# A nanobody at the surface of Synaptojanin-2-binding protein

Target, Synaptojanin-2-binding protein: MNGDVRYLSEEVEIQLKRGPTGLGFNIVGGIDQLYISKDAAIIVTKIKPDGAAHTDGRLQEGDKILKINEHDLRNITHQQAVELFRNAGDDVTLTILQQVGVVSGCK

Starting binder, a nanobody: QVQLQESGGGLVQAGGSLRLSCAASGNSISDYPLGWYRQAPGKERELVAGILSSGITNYADSVKGRFTISRDNAKNTVYLQMNSLKPEDTAVYYCAVIRFYDGFGEERPTYWGQGTQVTVSS

In silico complex, binder last:
């Protein structure tokens, strides 16, 4: 008898150093992205092999990025988020919302 | 630089199924976030399903449990399996590379296919 699968999320703070490929991941999202508009979150899509994020090991595809340094990434446009990423400097702190486990609903 | 071509649309009775395919050329799509969108007459284009390079998917509430997005990176193709079709699913369906930022270069624009008509009769 299988119960529902539920995901637990946790805010996690990670620090990355910018390398030759930047922070080493791709992003989608923003309030003006017609294509994902309901969840205007900034979402990690691709973690580049041997990049900063991959070497650190904590960031995962699908993670939501809530803040970069002290800047809130909720309710901003895709391009505004891109500008914040470009201007964040070499030592970058990310606050992410990350799925940390699967909780099976017992019956 | 990516060219997208949808196929598999057509006329189907309510309750039926269709499988849409979207073949990509020009560049590999293996690292790209992909989606299926639809536009019904007189309505805005809306996301139906998305899939990340890792295979993580999301769906519009109106299609959850009925539609399944998948990708075959070896064939450079994305699919939409549509089951239990309803008249309100009638629309032009578009595949797309979802707009993304590659982490240090320029933003990547959305690349759209030309669309395929799906018509669900009652």
């Amino acid at each position: 008898m299988n119960g529902d699968v539920r995901y637990l999320s946790e805010e996690v703070e990670i620090q990355l150093k910018r390398g030759p490929t930047g922070l080493g991941f791709n992003i989608v999202g923003g309030i003006d992205q017609l294509y994902i508009s309901k969840d205007a979150a900034i979402i990690v899509t691709k973690i580049k092999p041997d990049g900063a994020a991959h070497t650190d090991g904590r960031l995962q595809e699908g993670d939501k990025i809530l803040k970069i340094n002290e800047h809130d990434l909720r309710n901003i446009t895709h391009q505004q988020a891109v500008e914040l990423f470009r201007n964040a400097g070499d030592d970058v702190t990310l606050t992410i919302l990350q799925q940390v486990g699967v909780v099976s609903g017992c019956k | 630089q990516v060219q997208l071509q949808e196929s598999g649309g057509g006329l189907v009775q309510a309750g039926g199924s269709l499988r849409l395919s979207c073949a990509a050329s020009g560049n590999s799509i293996s690292d790209y976030p992909l989606g299926w969108y639809r536009q019904a007459p007189g309505k805005e284009r809306e996301l139906v399903a998305g899939i990340l390079s890792s295979g993580i998917t999301n769906y519009a509430d109106s299609v959850k449990g009925r539609f399944t997005i998948s990708r075959d990176n070896a064939k450079n193709t994305v699919y939409l399996q549509m089951n239990s079709l309803k008249p309100e699913d009638t629309a032009v369906y578009y595949c797309a590379v979802i707009r993304f930022y590659d982490g240090f270069g320029e933003e990547r624009p959305t690349y759209w296919g030309q669309g395929t008509q799906v018509t669900v009769s009652s």

Residues are numbered sequentially along each chain, without an antibody numbering scheme. All structures and outcomes here were computed, and no measured affinity supports them.

The site included the target's Phe25–Val28 strand, a helix bearing His78, Val82 and Arg86, and a flank around Tyr35, Thr45 and Glu61. The binder's CDR3 loop met the strand and helix, with its Tyr101 making backbone hydrogen bonding to target Ile27. CDR2 reached the flank, while Asp31 of CDR1 formed a salt bridge with target Lys46.

## CDR3 and its neighbours

The first trial combined D102H and F104W, which were predicted to destabilize the complex severely. The binder's Asp102 had made a backbone hydrogen bond with target Lys48, and Phe104 had rested against target Thr21. No reliable binding geometry emerged, leaving the responsible change unknown.

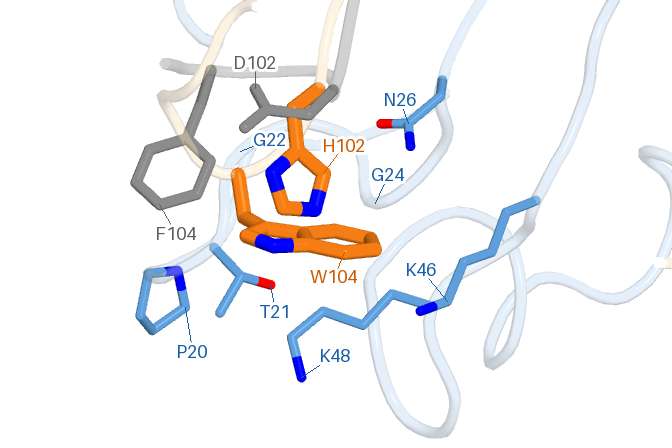
F104W and D102H near target Thr21 and Lys48, with old side chains gray, new ones orange and target residues blue. In every panel, a dashed line is a polar contact in that particular model; the text counts only contacts that most of the models share.

S53L with R99Q was predicted to be tolerated, with no real gain, so the parent sequence stayed. Leu53 gave up serine's hydrogen bond to target Thr45 but packed against Lys46. Gln99 lost arginine's salt bridge to target Asp32 while hydrogen bonding to Gln33. These gains and losses may have cancelled.

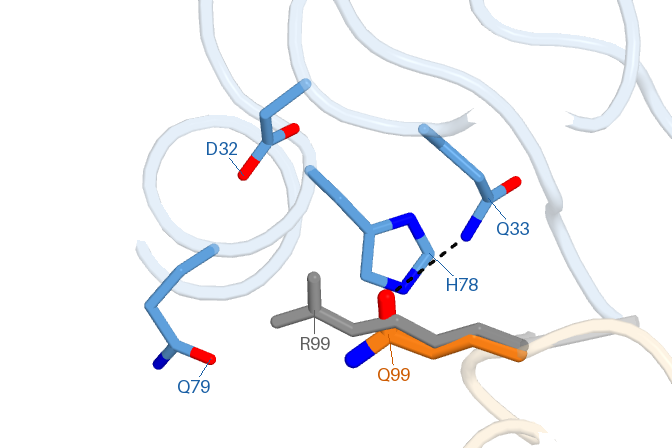
R99Q beside target Asp32, Gln33 and His78.

Next came S53H and G103N, together predicted to be damaging. Asn103 reached target Gly24, Phe25, Asn26 and Lys48 more fully than glycine had. However, His53 lay against target Lys46 without serine's hydrogen bonds, and binder Asp102 lost its bond to Lys48, perhaps outweighing the added packing.

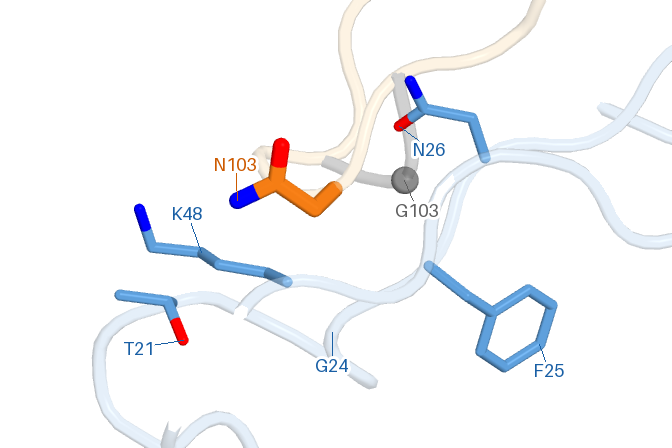
G103N beside target Gly24, Phe25, Asn26 and Lys48.

R99Y alone was predicted to be highly damaging, and the binder could not be placed with confidence. Arg99 had spanned target Asp32, Gln33 and His78. Since uncharged glutamine had been accommodated, the rigid ring seemed a likelier problem than the missing charge.

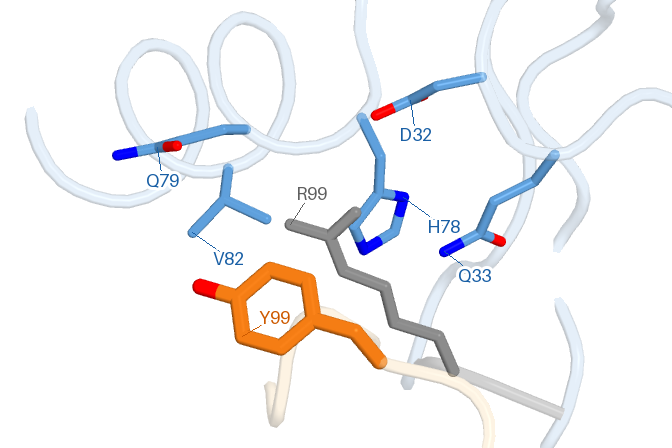
R99Y near target Asp32, Gln33 and His78.

Pairing I98K with D102F was predicted to destabilize the complex greatly. Ile98 had only grazed target Val28 and Gln33, and the variant had no dependable pose. A charge beside valine could have been costly, as could removing aspartate near target Lys48.

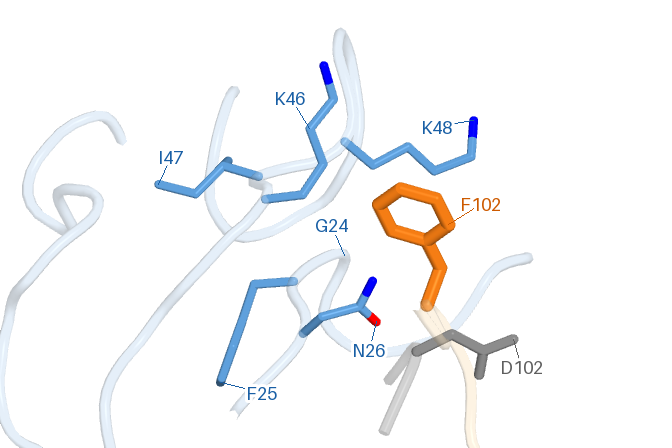
D102F near target Asn26, Lys46 and Lys48.

## CDR2 and the target's strands

The single change L52I was predicted to stabilize the complex and entered the parent sequence. Leucine had only brushed the target around Val44 and Thr45, whereas isoleucine packed against Tyr35, Thr45 and Glu61. The two are isomers, so branching nearer the backbone probably gave a better fit.

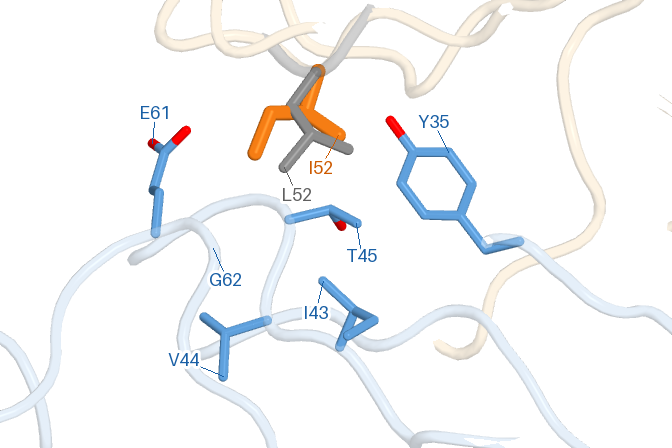
L52I among target Tyr35, Thr45 and Glu61.

For F100N, the prediction was severe damage. Phe100 had lain against target Asn26, and with asparagine no credible pose remained. A small amide presumably could not replace the ring's broad packing surface.

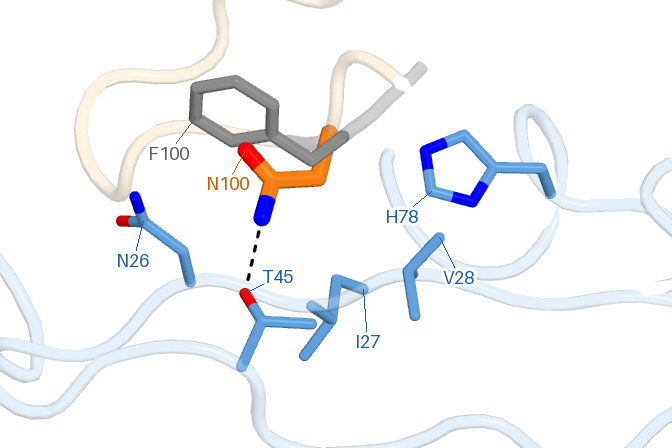
F100N near target Asn26, Ile27 and Val28.

I52L together with E107W was predicted to be very damaging, leaving the binding geometry unresolved. The reversion removed the well-packed isoleucine, but Leu52 had supported a pose before. That suggested trouble from tryptophan, which replaced a glutamate lying against target His78.

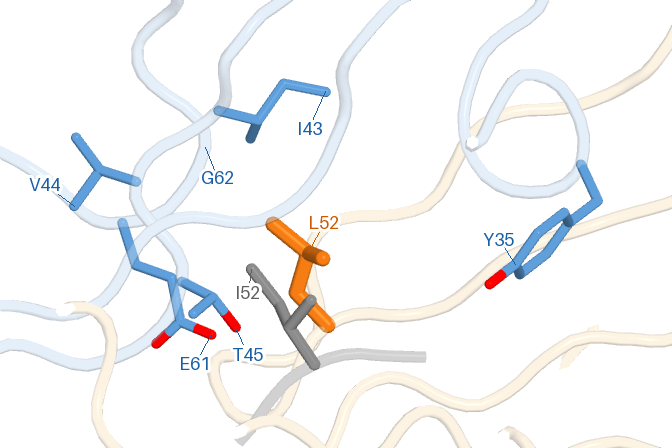
I52L beside target Tyr35, Thr45 and Glu61.

A large destabilization was predicted for G50E with G105T. Gly50 had skimmed target Tyr35, and the Gly105 backbone had hydrogen bonded to target Arg86. Glycine allows close approach and unusual backbone angles, so either replacement might explain why no trustworthy pose was found.

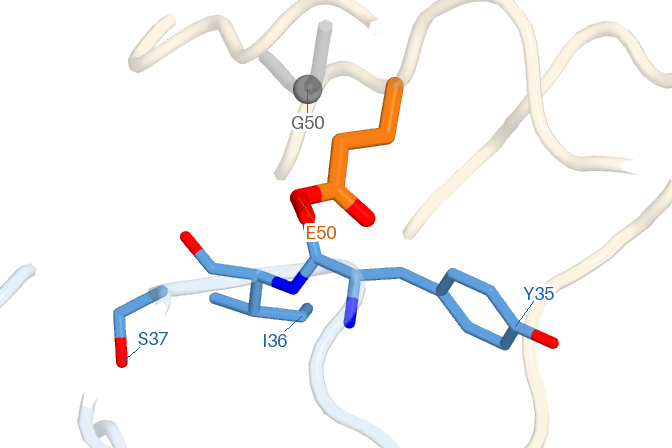
G50E near target Tyr35, Ile36 and Ser37.

## The helix and the CDR3 tip

The trial of I98V and E107L was predicted to destabilize the complex. Val98 kept isoleucine's contact with target Tyr35 and added Val28 and Gln33. Leu107, though, made only glancing contact with the helix, where glutamate had packed on His78, and binder Arg99 lost its packing against target Gln33.

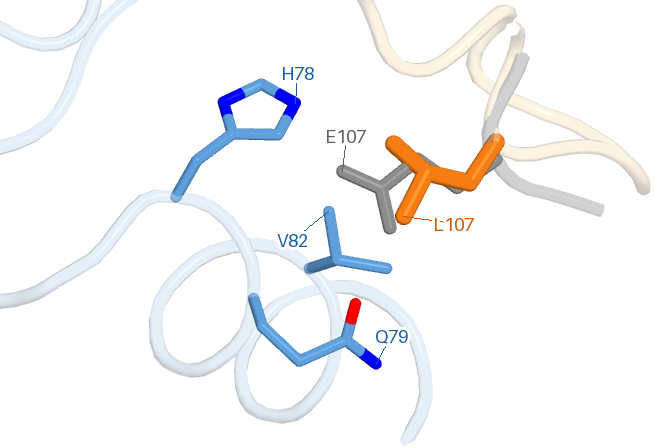
E107L facing target His78, Gln79 and Val82.

E106K plus E107Y was predicted to be strongly damaging. Tyr107 kept contact with target His78 and added Val82, while Lys106 grazed target Arg86, where glutamate had made no steady contact. The contacts alone did not explain the loss, although removing both acids and adding a positive charge near arginine may have been unfavorable.

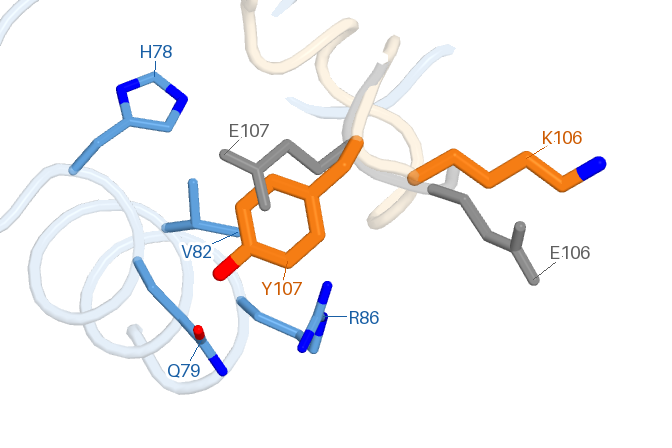
E107Y and E106K near target His78, Val82 and Arg86.

F100H with E107D was predicted to stabilize the complex greatly, and both joined the parent sequence. His100 preserved a ring against target Asn26. The shorter Asp107 hydrogen bonded to target His78, where glutamate had only packed, and touched Val82. Binder Tyr101 also gained contact with target Phe85. This trial could not divide the credit between the changes.

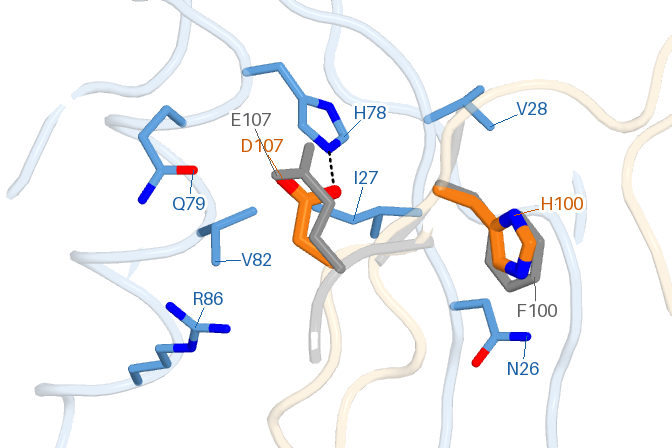
E107D and F100H near target His78, Val82 and Asn26.

S53H and G103W were predicted to be advantageous and were both carried forward. Where glycine had hardly touched, Trp103 spread across target Gly24–Asn26 and Lys46–Lys48. Ser53 had become loosely engaged in this parent sequence, but His53 hydrogen bonded to the target's Thr45 backbone and to Glu61. These gains apparently outweighed contacts lost by binder Asp31, His100 and Asp102. Histidine had also appeared in the damaging pair with Asn103, so its value probably depended on its surroundings.

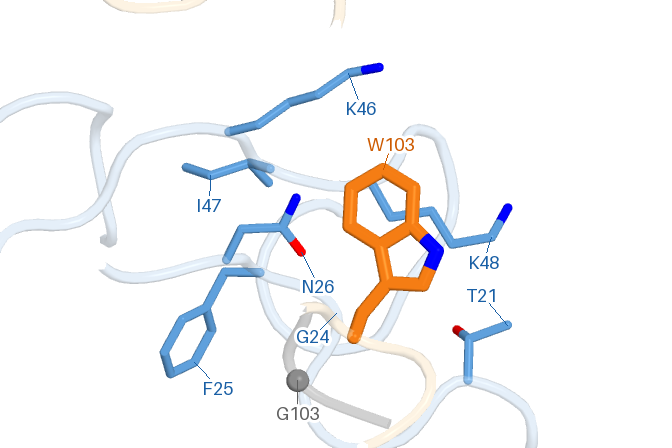
G103W beside target Phe25, Asn26, Lys46, Ile47 and Lys48.

Reverting with D107E alone was predicted to be damaging. Glutamate still packed on target His78 and Val82 but lost the hydrogen bond to His78, and a regained salt bridge from binder Arg99 to target Asp32 did not compensate. With charge unchanged, this isolated a benefit of aspartate, most likely its length.

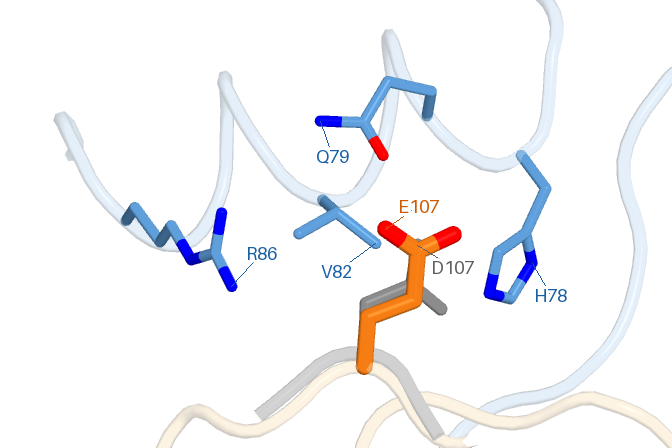
D107E facing target His78 and Val82.

## Around target Tyr35

G50R was predicted to destabilize the complex drastically. Glycine had barely met target Tyr35, and arginine yielded no convincing pose. Glutamate had fared similarly in its paired trial, suggesting limited room rather than a charge preference.

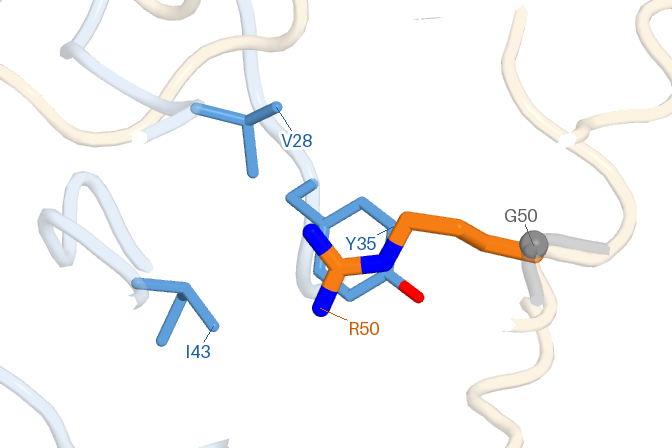
G50R, laid onto the earlier design's pose, near target Val28, Tyr35 and Ile43.

The combination of G50Y and W103Y was predicted to be damaging. Tyr50 reached target Ile36, but binder Asn58 lost its hold on target Tyr35, and binder His53 lost its backbone bond to Thr45. Tyr103 covered less than tryptophan, giving up target Lys46 and Ile47. Crowding, reduced coverage or both could have been responsible.

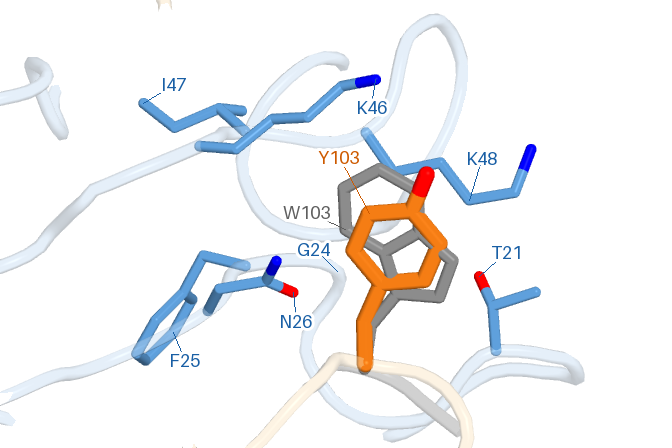
W103Y beside target Phe25, Asn26, Lys46 and Ile47.

## The whole interface

The best design carried L52I, S53H, F100H, G103W and E107D. It was predicted to form a much more stable complex than the starting nanobody, with a confidently modelled interface.

Final binder: QVQLQESGGGLVQAGGSLRLSCAASGNSISDYPLGWYRQAPGKERELVAGIIHSGITNYADSVKGRFTISRDNAKNTVYLQMNSLKPEDTAVYYCAVIRHYDWFGEDRPTYWGQGTQVTVSS

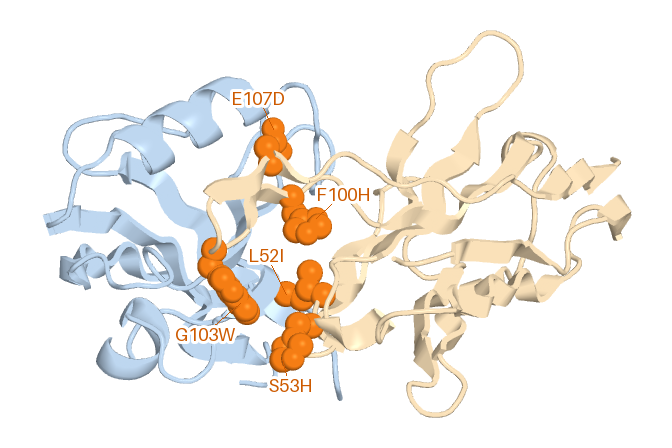
The final complex, with the target pale blue, the binder pale orange and side chains differing from the start as orange spheres.

The predictions favored a CDR3 with Tyr101, never varied, paired to target Ile27 and packed against the helix. Around it, they favored a ring at binder position 100, a broad tryptophan at 103 spanning target Gly24–Asn26 and Lys46–Lys48, and a short acid at 107 to hydrogen bond with target His78. In CDR2, the preferred combination was a branched Ile52 against target Thr45, with His53 and Ser54 hydrogen bonding to target Glu61.

The predictions argued against adding bulk at binder Gly50, tyrosine at 99 and asparagine at 100. On weaker evidence from paired changes, they also favored keeping binder Asp102 and Gly105, and avoiding hydrophobic or aromatic side chains at 107.